Designing a minibinder for a Streptomyces DUF3320 domain-containing protein

Target sequence: MSHRTSRSVSDHGDWAIPYEPAYIADLDPATANQHIGIPRPPLEAAVHRIVEMEGPIHREVLSRHLGELLYRSGRSQRWEEGTVERLVEEGRLAETDGFLDIPGRPCTHARRPLPGLTKRPVEHVAPAERQRALLGLVEDRPRRLSAEQAVAEAARFFGWSPSTGRAPARLMADLYRLRDTGAVTGWPGKLEPVDGS

Starting binder: MREVEALRRLARRLFRGYRVSVSAHSGPSYARARVYIYRPDNPDEVAAVYNVYYSKATERVYMSKLNSKEIKEFDGTLEEILAAA

This is the structural model for those sequences.
């Protein structure tokens, strides 16, 4: 007779966490129990909070969150133009290759999809986050993965095809970056991390 | 019964005895209840955050703790899990 009503599904190191998209009703925990509508925070605070919750976040994904917020609050989408740019210019957000994050926040985790629940295309996962996953896989199994195996495992981690589409080539480029910056050695057949990377 | 209300009830039963705030919504792929658990000694401070998901495609229920690798998958339908909680 089994007593099991749940089970853990993660077999990766602590670098791996689930991808949990920001949602506009979750921006202020004080309003979490209310059923009366979508909160209407100041736009700059909402932008900063979304990036805080989901960064590194691609501009397109942030724009979708803001579009939903503005639509549900009855505000014109056009008046929000320039807010993200101003926050970046003021140093309150950081932007790299179309991804926004909190300034100075290291990318210490990679976020995998919850199966059948959340997902991201490769274009919406920051290179730093893809590299964090590649490094994490190598850290979990040092000297067990070839370059090709690490790329395939990273694709599976993010819910992408390990052999078709754009993800394998992009992940290989990410892995070359880790090699070239000295984070990974043992190329190409027995990859291992280089200390504290 | 709406998935959102069922998840909200489930979240409160799973964390009965704690001070919680629950935010729930339904989207195309899933419904989610986000649970803020407050410190007993400081009601303004959130001690932990959990998310409880209902997949519309598979009808399975999951729970995650924010910023943790831990994910639990529940056995049974949402209604069965709620009744047993």
């Amino acid at each position: 007779m089994s007593h099991r009503t749940s089970r853990s599904v993660s077999d990766h190191g602590d670098w791996a966490i689930p991808y949990e998209p920001a949602y506009i009703a979750d921006l202020d925990p004080a309003t979490a129990n209310q059923h009366i509508g979508i909160p209407r925070p100041p736009l700059e605070a909402a932008v900063h909070r979304i990036v805080e919750m989901e960064g590194p976040i691609h501009r397109e994904v942030l724009s979708r969150h803001l579009g939903e917020l503005l639509y549900r609050s009855g505000r014109s989408q056009r008046w929000e133009e320039g807010t993200v740019e101003r926050l970046v210019e003021e140093g309150r957000l950081a932007e790299t290759d179309g991804f926004l994050d909190i300034p100075g926040r290291p990318c210490t985790h990679a976020r995998r999809p919850l199966p059948g629940l959340t997902k991201r295309p490769v274009e919406h996962v920051a290179p730093a986050e893809r590299q964090r996953a590649l490094l994490g896989l190598v850290e979990d199994r040092p000297r067990r993965l070839s370059a090709e195996q690490a790329v395939a495992e990273a694709a599976r981690f993010f819910g992408w095809s390990p052999s078709t589409g754009r993800a394998p080539a992009r992940l290989m480029a990410d892995l070359y970056r880790l090699r070239d910056t000295g984070a990974v050695t043992g190329w190409p057949g027995k990859l291992e991390p280089v200390d504290g990377s | 019964m709406r998935e959102v209300e069922a998840l909200r009830r489930l979240a409160r039963r799973l964390f009965r005895g704690y001070r919680v705030s629950v935010s729930a919504h339904s989207g195309p792929s899933y419904a989610r209840a986000r649970v803020y658990i407050y410190r007993p000694d400081n009601p303004d401070e959130v001690a932990a955050v959990y998310n409880v998901y209902y997949s519309k495609a598979t009808e399975r229920v999951y729970m995650s703790k924010l910023n943790s690798k831990e994910i639990k998958e529940f056995d049974g339908t949402l209604e069965e899990i709620l009744a047993a909680a």

All structures and changes in binding described here come from prediction, not from measurement.

1. What does K72I do to the starting binder, the first parent, whose Lys72 in strand 5 rests against target Ser6? The swap is predicted to be tolerated, with no real gain, and is not kept. Ile72 only grazes target Thr5 and Ser6, and binder Phe74 loses touch with Ser6, so these contacts probably matter little.

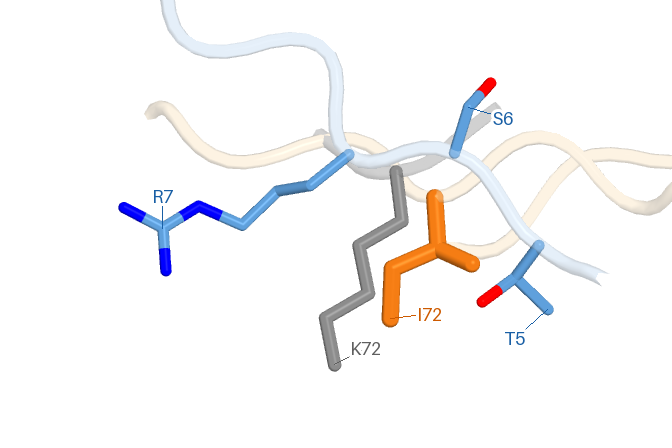
K72I beside target Thr5, Ser6 and Arg7, with the old side chain gray, the new one orange and target residues blue. Throughout, dashed lines are the polar contacts of just the one model drawn; the discussion ignores those that don't recur across predictions.

2. Binder Tyr53, in strand 3, hydrogen-bonds to target Glu20 and lies against Leu114 and Leu117. How does Y53N fare? It ranks far worse and is dropped. Of those partners, Asn53 keeps only Leu117. Asparagine can donate a hydrogen bond too, but seems too short to reach the carboxylate and too polar to replace a ring among leucines.

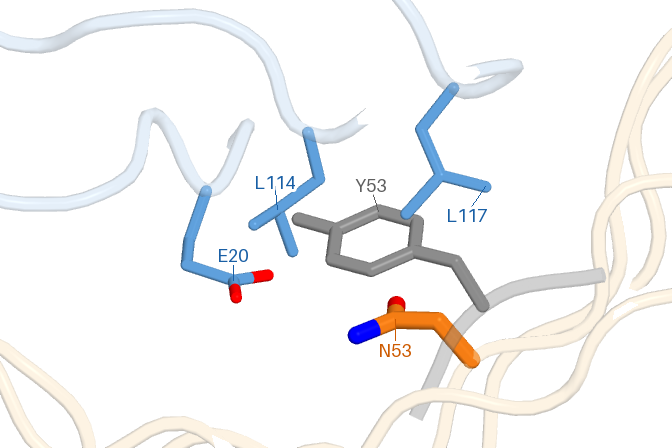
Y53N with target Glu20, Leu114 and Leu117.

3. What follows from R34K, I71D and E73A together? Binder Arg34, in strand 2, touches target Asp26. In strand 5, Ile71 pairs backbones with target Val9 and contacts Val9, Pro18 and Leu114, while Glu73 forms both backbone and salt-bridge links to target Arg7. The set is expected to hurt badly and is discarded. No reliable pose emerges. A charge in the nonpolar site at position 71 is a plausible cause, but is not tested alone.

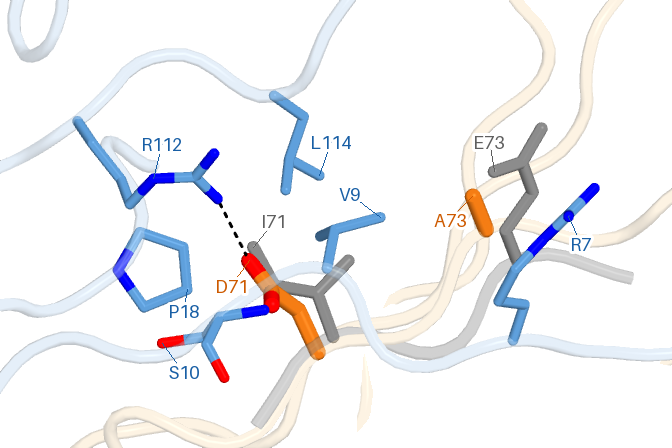
I71D and E73A with target Arg7, Val9, Pro18 and Leu114.

4. How do L66P, K69P and I71V compare with the parent? Besides Ile71, they replace two binder loop residues: Leu66, which brushes target Glu20, and Lys69, which touches target Ser10, hydrogen-bonds to the His12 backbone and forms a salt bridge with Asp14. The variant outperforms in silico and becomes the parent. Pro66 still brushes Glu20, Pro69 leans on Asp14, and Val71 keeps the backbone pairing and the contacts with Pro18 and Leu114. The prolines may stiffen the loop, though this round cannot apportion credit.

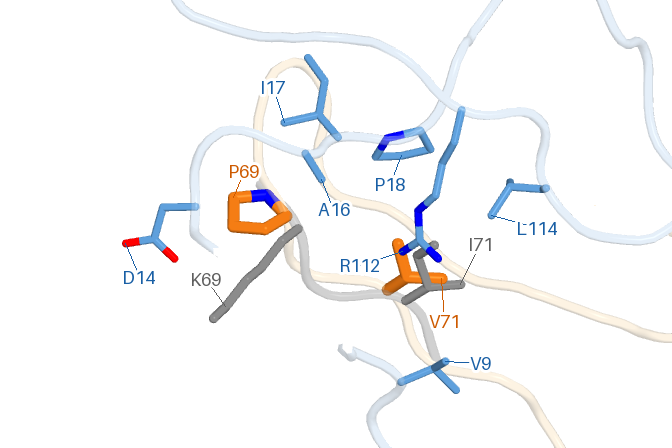
I71V and K69P with target Val9, Asp14, Pro18 and Leu114.

5. Binder loop residue Asn67 skims target Ile17 and Glu20, Val71 sits against target Pro18 and Leu114, and Asp75, in another loop, pairs backbones with target Thr5. What about N67H, V71L and D75Q? By the model, this design is far less likely to bind, and the parent stays. Its placement is too uncertain to read contacts from. Leucine may suit the strand less than β-branched valine, but any of the swaps could be responsible.

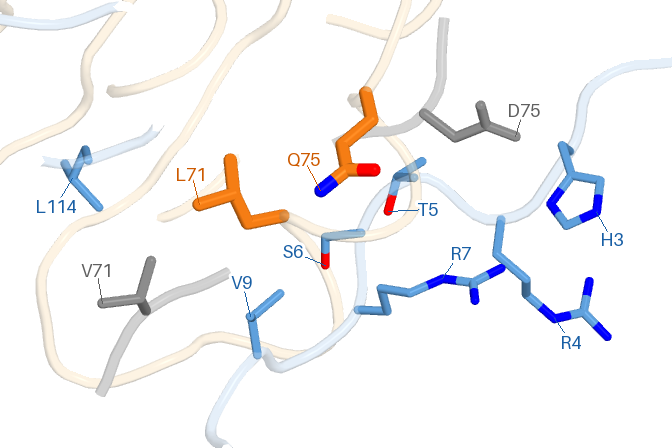
V71L and D75Q, laid onto the parent's pose, with target Thr5, Val9 and Leu114.

6. What happens with H25L, Y36E and P69R, given that binder His25 (strand 1) meets target Tyr23, Tyr36 (strand 2) grazes target Asp26, and Pro69 touches target Asp14? The combination is predicted to be very damaging and is dropped. Leu25 contacts target Ala25 and Arg72 instead, and Glu36 has no stable partner. Arg69 gains a salt bridge to Asp14 and a hydrogen bond to the target's His12 backbone, evidently too little to offset the costs.

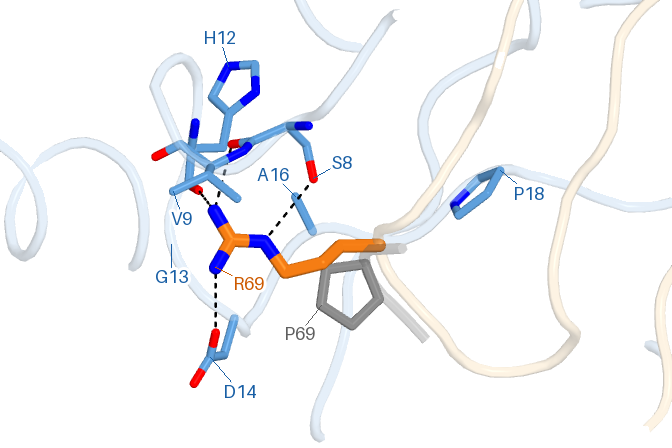
P69R with target His12, Gly13 and Asp14.

7. In the parent, Arg8 in helix 1 has no lasting target contact, while Tyr36 and Pro66 lightly touch target Asp26 and Glu20, respectively. Where do R8E, Y36E and P66R leave the design? It ranks worse, so the parent stands. Neither glutamate finds a partner, and Arg66 only skims Glu20. The contacts explain little, although Glu36 may be repelled by Asp26.

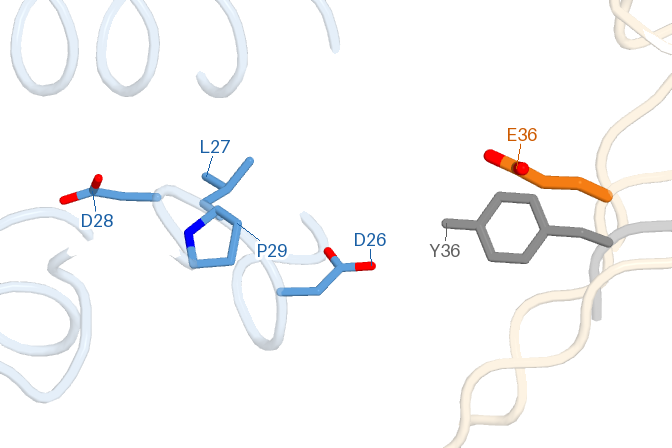
Y36E with target Asp26, Leu27, Asp28 and Pro29.

8. What is the effect of R34E, V46I and E73I, where binder Arg34 touches target Asp26, loop residue Val46 has no steady partner, and Glu73 pairs backbones with target Arg7? The variant underperforms heavily in silico and is set aside. Glu34 meets target Tyr23 instead, Ile46 stays unengaged, and Ile73 keeps the pairing while adding contact with target Arg7 and Val9. Binder Arg60 now lies close to Arg7. Like charges there, or between Glu34 and Asp26, may contribute.

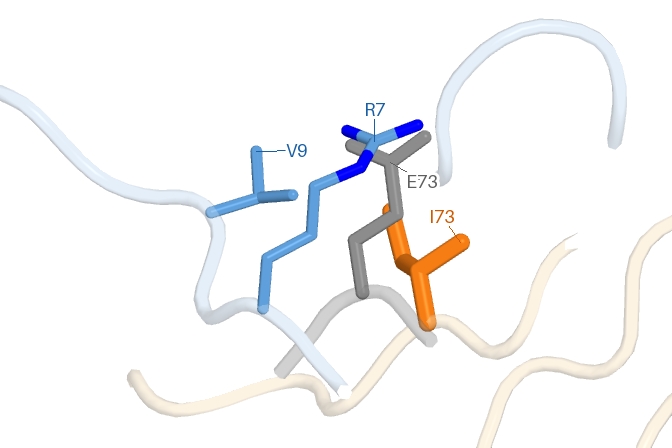
E73I with target Arg7 and Val9.

9. Does K72R matter, with binder Lys72 still resting on target Ser6? The ranking is essentially unchanged, and lysine stays. Arg72 hydrogen-bonds to Ser6 and also touches target Arg7. Since isoleucine is neutral too, this position seems to have little say in predicted binding.

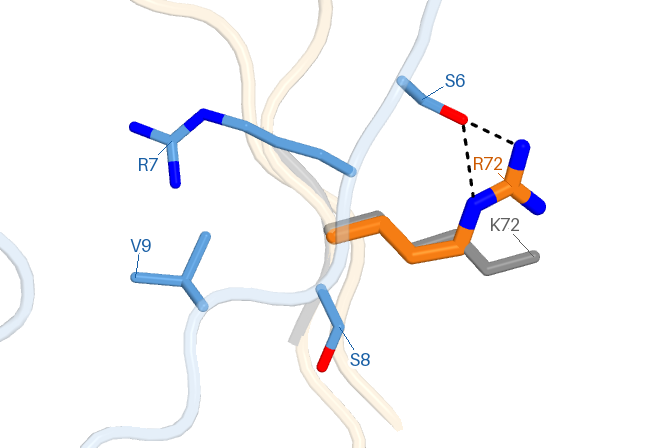
K72R with target Ser6, Arg7, Ser8 and Val9.

10. Binder Lys72 and the loop residue Phe74 both contact target Ser6, and Tyr36 grazes target Asp26. How do Y36M, K72M and F74L fare? They are expected to hurt greatly and are not kept. Met36 has no stable contact, Met72 spreads along target Ser6 to Ser8, and Leu74 just brushes target Thr5 and Ser6. Binder Tyr53 also loses its hydrogen bond to target Glu20. Given the tolerance at position 72, the two lost rings are likelier causes.

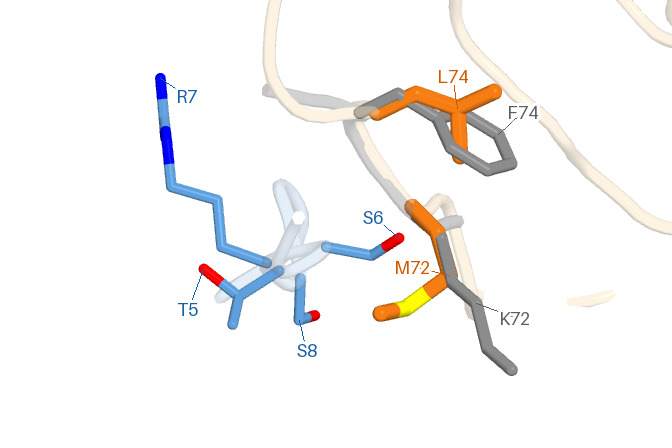
K72M and F74L with target Thr5, Ser6, Arg7 and Ser8.

11. What comes of S21A, R34Y and Y38F, when binder Ser21 (strand 1) and Tyr38 (strand 2) lack steady partners and Arg34 touches target Asp26? The design ranks far worse and is dropped. None of the new side chains engages the target, and binder His25 parts from target Tyr23. Losing Arg34 may matter, but it never changes alone.

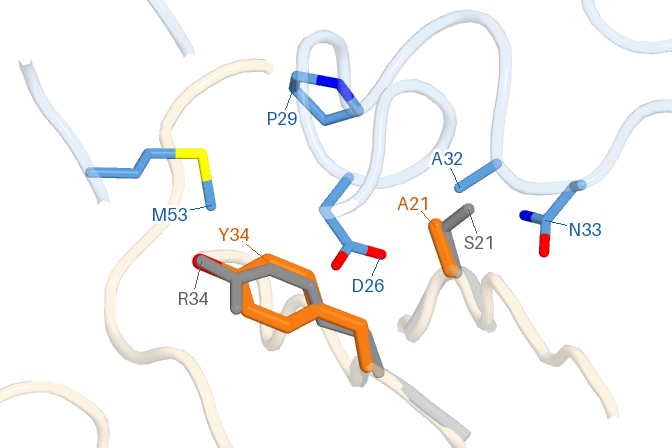
R34Y and S21A with target Asp26, Pro29, Ala32 and Asn33.

12. Binder His25 lies against target Tyr23, so what does H25F do? It is predicted to be damaging, and histidine stays. Phe25 still meets Tyr23, but binder Arg32 loses its hydrogen bond to the backbone of target Pro21. A larger, wholly nonpolar side chain may unsettle the neighboring polar contacts.

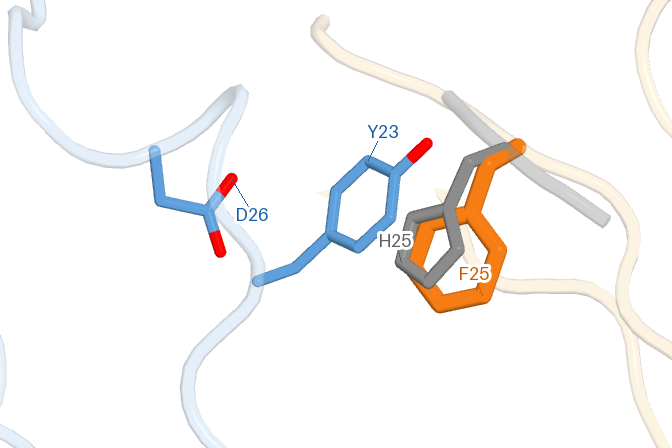
H25F with target Tyr23 and Asp26.

13. And Y36L alone, at a binder tyrosine that only skims target Asp26? By the model, the variant is less likely to bind, and it is discarded. Leu36 has no steady contact. Binder Arg34 gains a salt bridge to Asp26, while binder Asp75 loses its backbone pairing with target Thr5. Tyrosine may offer a reach and a hydroxyl that leucine, methionine and glutamate cannot match.

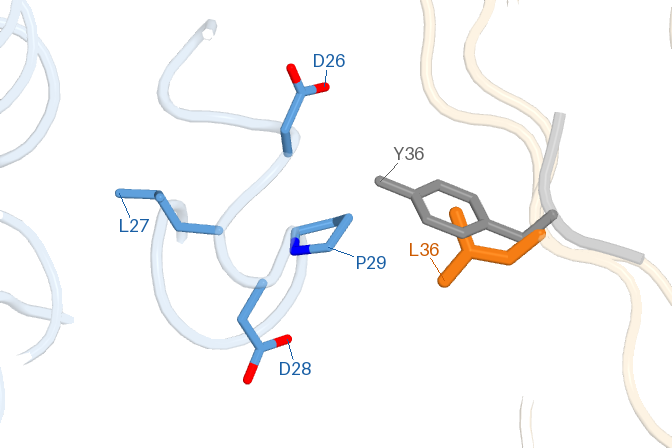
Y36L with target Asp26, Leu27, Asp28 and Pro29.

14. Binder Tyr30 (strand 2) rests on target Leu117, loop residue Thr58 brushes target Pro115 and Gly116, and Glu73 pairs backbones with target Arg7. How do Y30W, T58A and E73L rank? They rank far worse, leaving the parent in place. Trp30 keeps Leu117, Ala58 loses contact, and Leu73 retains the pairing and touches target Arg7 and Val9. As in round 8, binder Arg60 ends up near Arg7, hinting that Glu73 helps balance these positive charges.

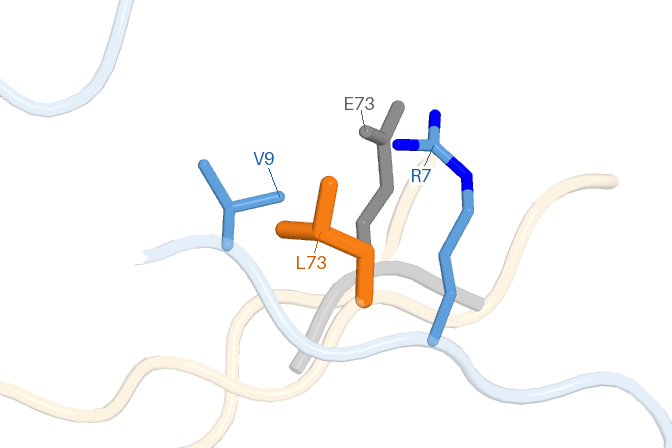
E73L with target Arg7 and Val9.

15. What if V71I restores the original residue, where binder Val71 pairs backbones with target Val9 and contacts Pro18 and Leu114? The swap underperforms in silico, so valine stays. Ile71 keeps these interactions and adds side-chain contact with Val9. The site may simply be too snug for the extra carbon. This supports a role for valine in round 4's gain.

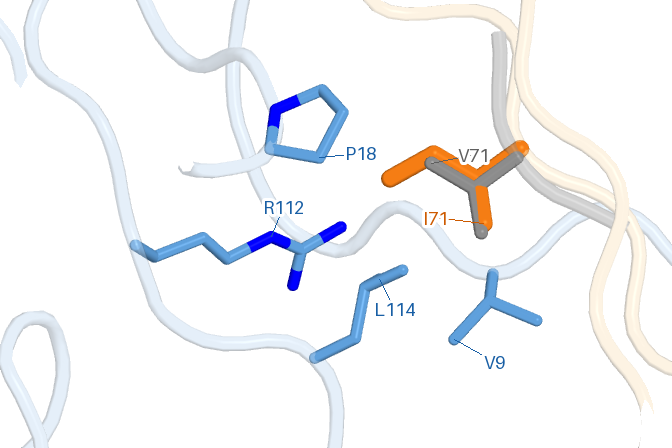
V71I with target Val9, Pro18, Arg112 and Leu114.

16. Binder Ser64, in strand 4, hydrogen-bonds to target Glu20. What does S64T bring? It is predicted to be advantageous and is kept. Thr64 preserves the hydrogen bond and also nestles against target Pro18 and Glu20. Its methyl group probably fills spare room, and β-branching suits a strand.

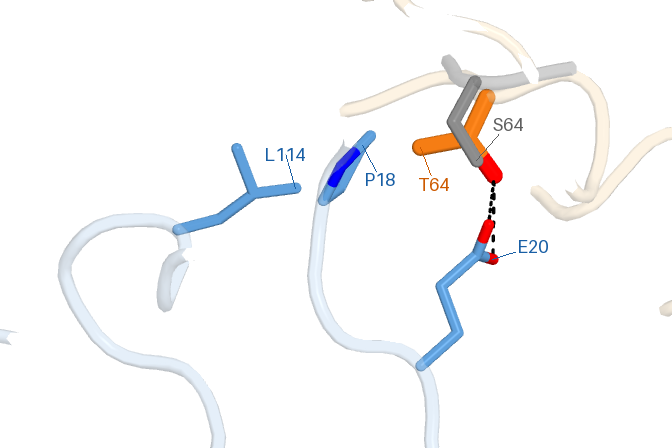
S64T with target Pro18, Glu20 and Leu114.

The best design carries S64T, L66P, K69P and I71V, and ranks far better than the start in prediction: MREVEALRRLARRLFRGYRVSVSAHSGPSYARARVYIYRPDNPDEVAAVYNVYYSKATERVYMTKPNSPEVKEFDGTLEEILAAA

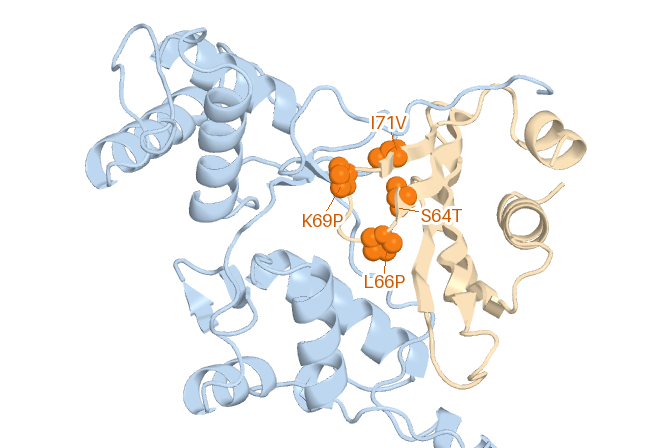
The final complex, with the target pale blue, the binder pale orange and the changed side chains as orange spheres.

The predictions favor a binder sheet that surrounds target Glu20 with hydrogen-bond donors, here Asn51, Tyr53 and Thr64, while covering the nearby nonpolar surface. Binder Tyr30, Tyr53 and Tyr62 meet target Leu117, and Val71 fits against target Pro18 and Leu114. Single swaps support a long aromatic donor at binder position 53, a small branched hydroxyl side chain at 64, and valine over isoleucine at 71.

Along the target's Pro21 to Asp26 stretch, the favored design uses side chains that can hydrogen-bond: Ser23, His25, Arg32 and Tyr36. The binder's prolines at 66 and 69, and its Arg34 and Glu73, are less certain preferences because they change only in combinations, while position 72 is permissive. The predictions argue against shortening Tyr53, enlarging Val71, or putting purely nonpolar residues at 25 or 36. They also show that an added contact need not improve a design.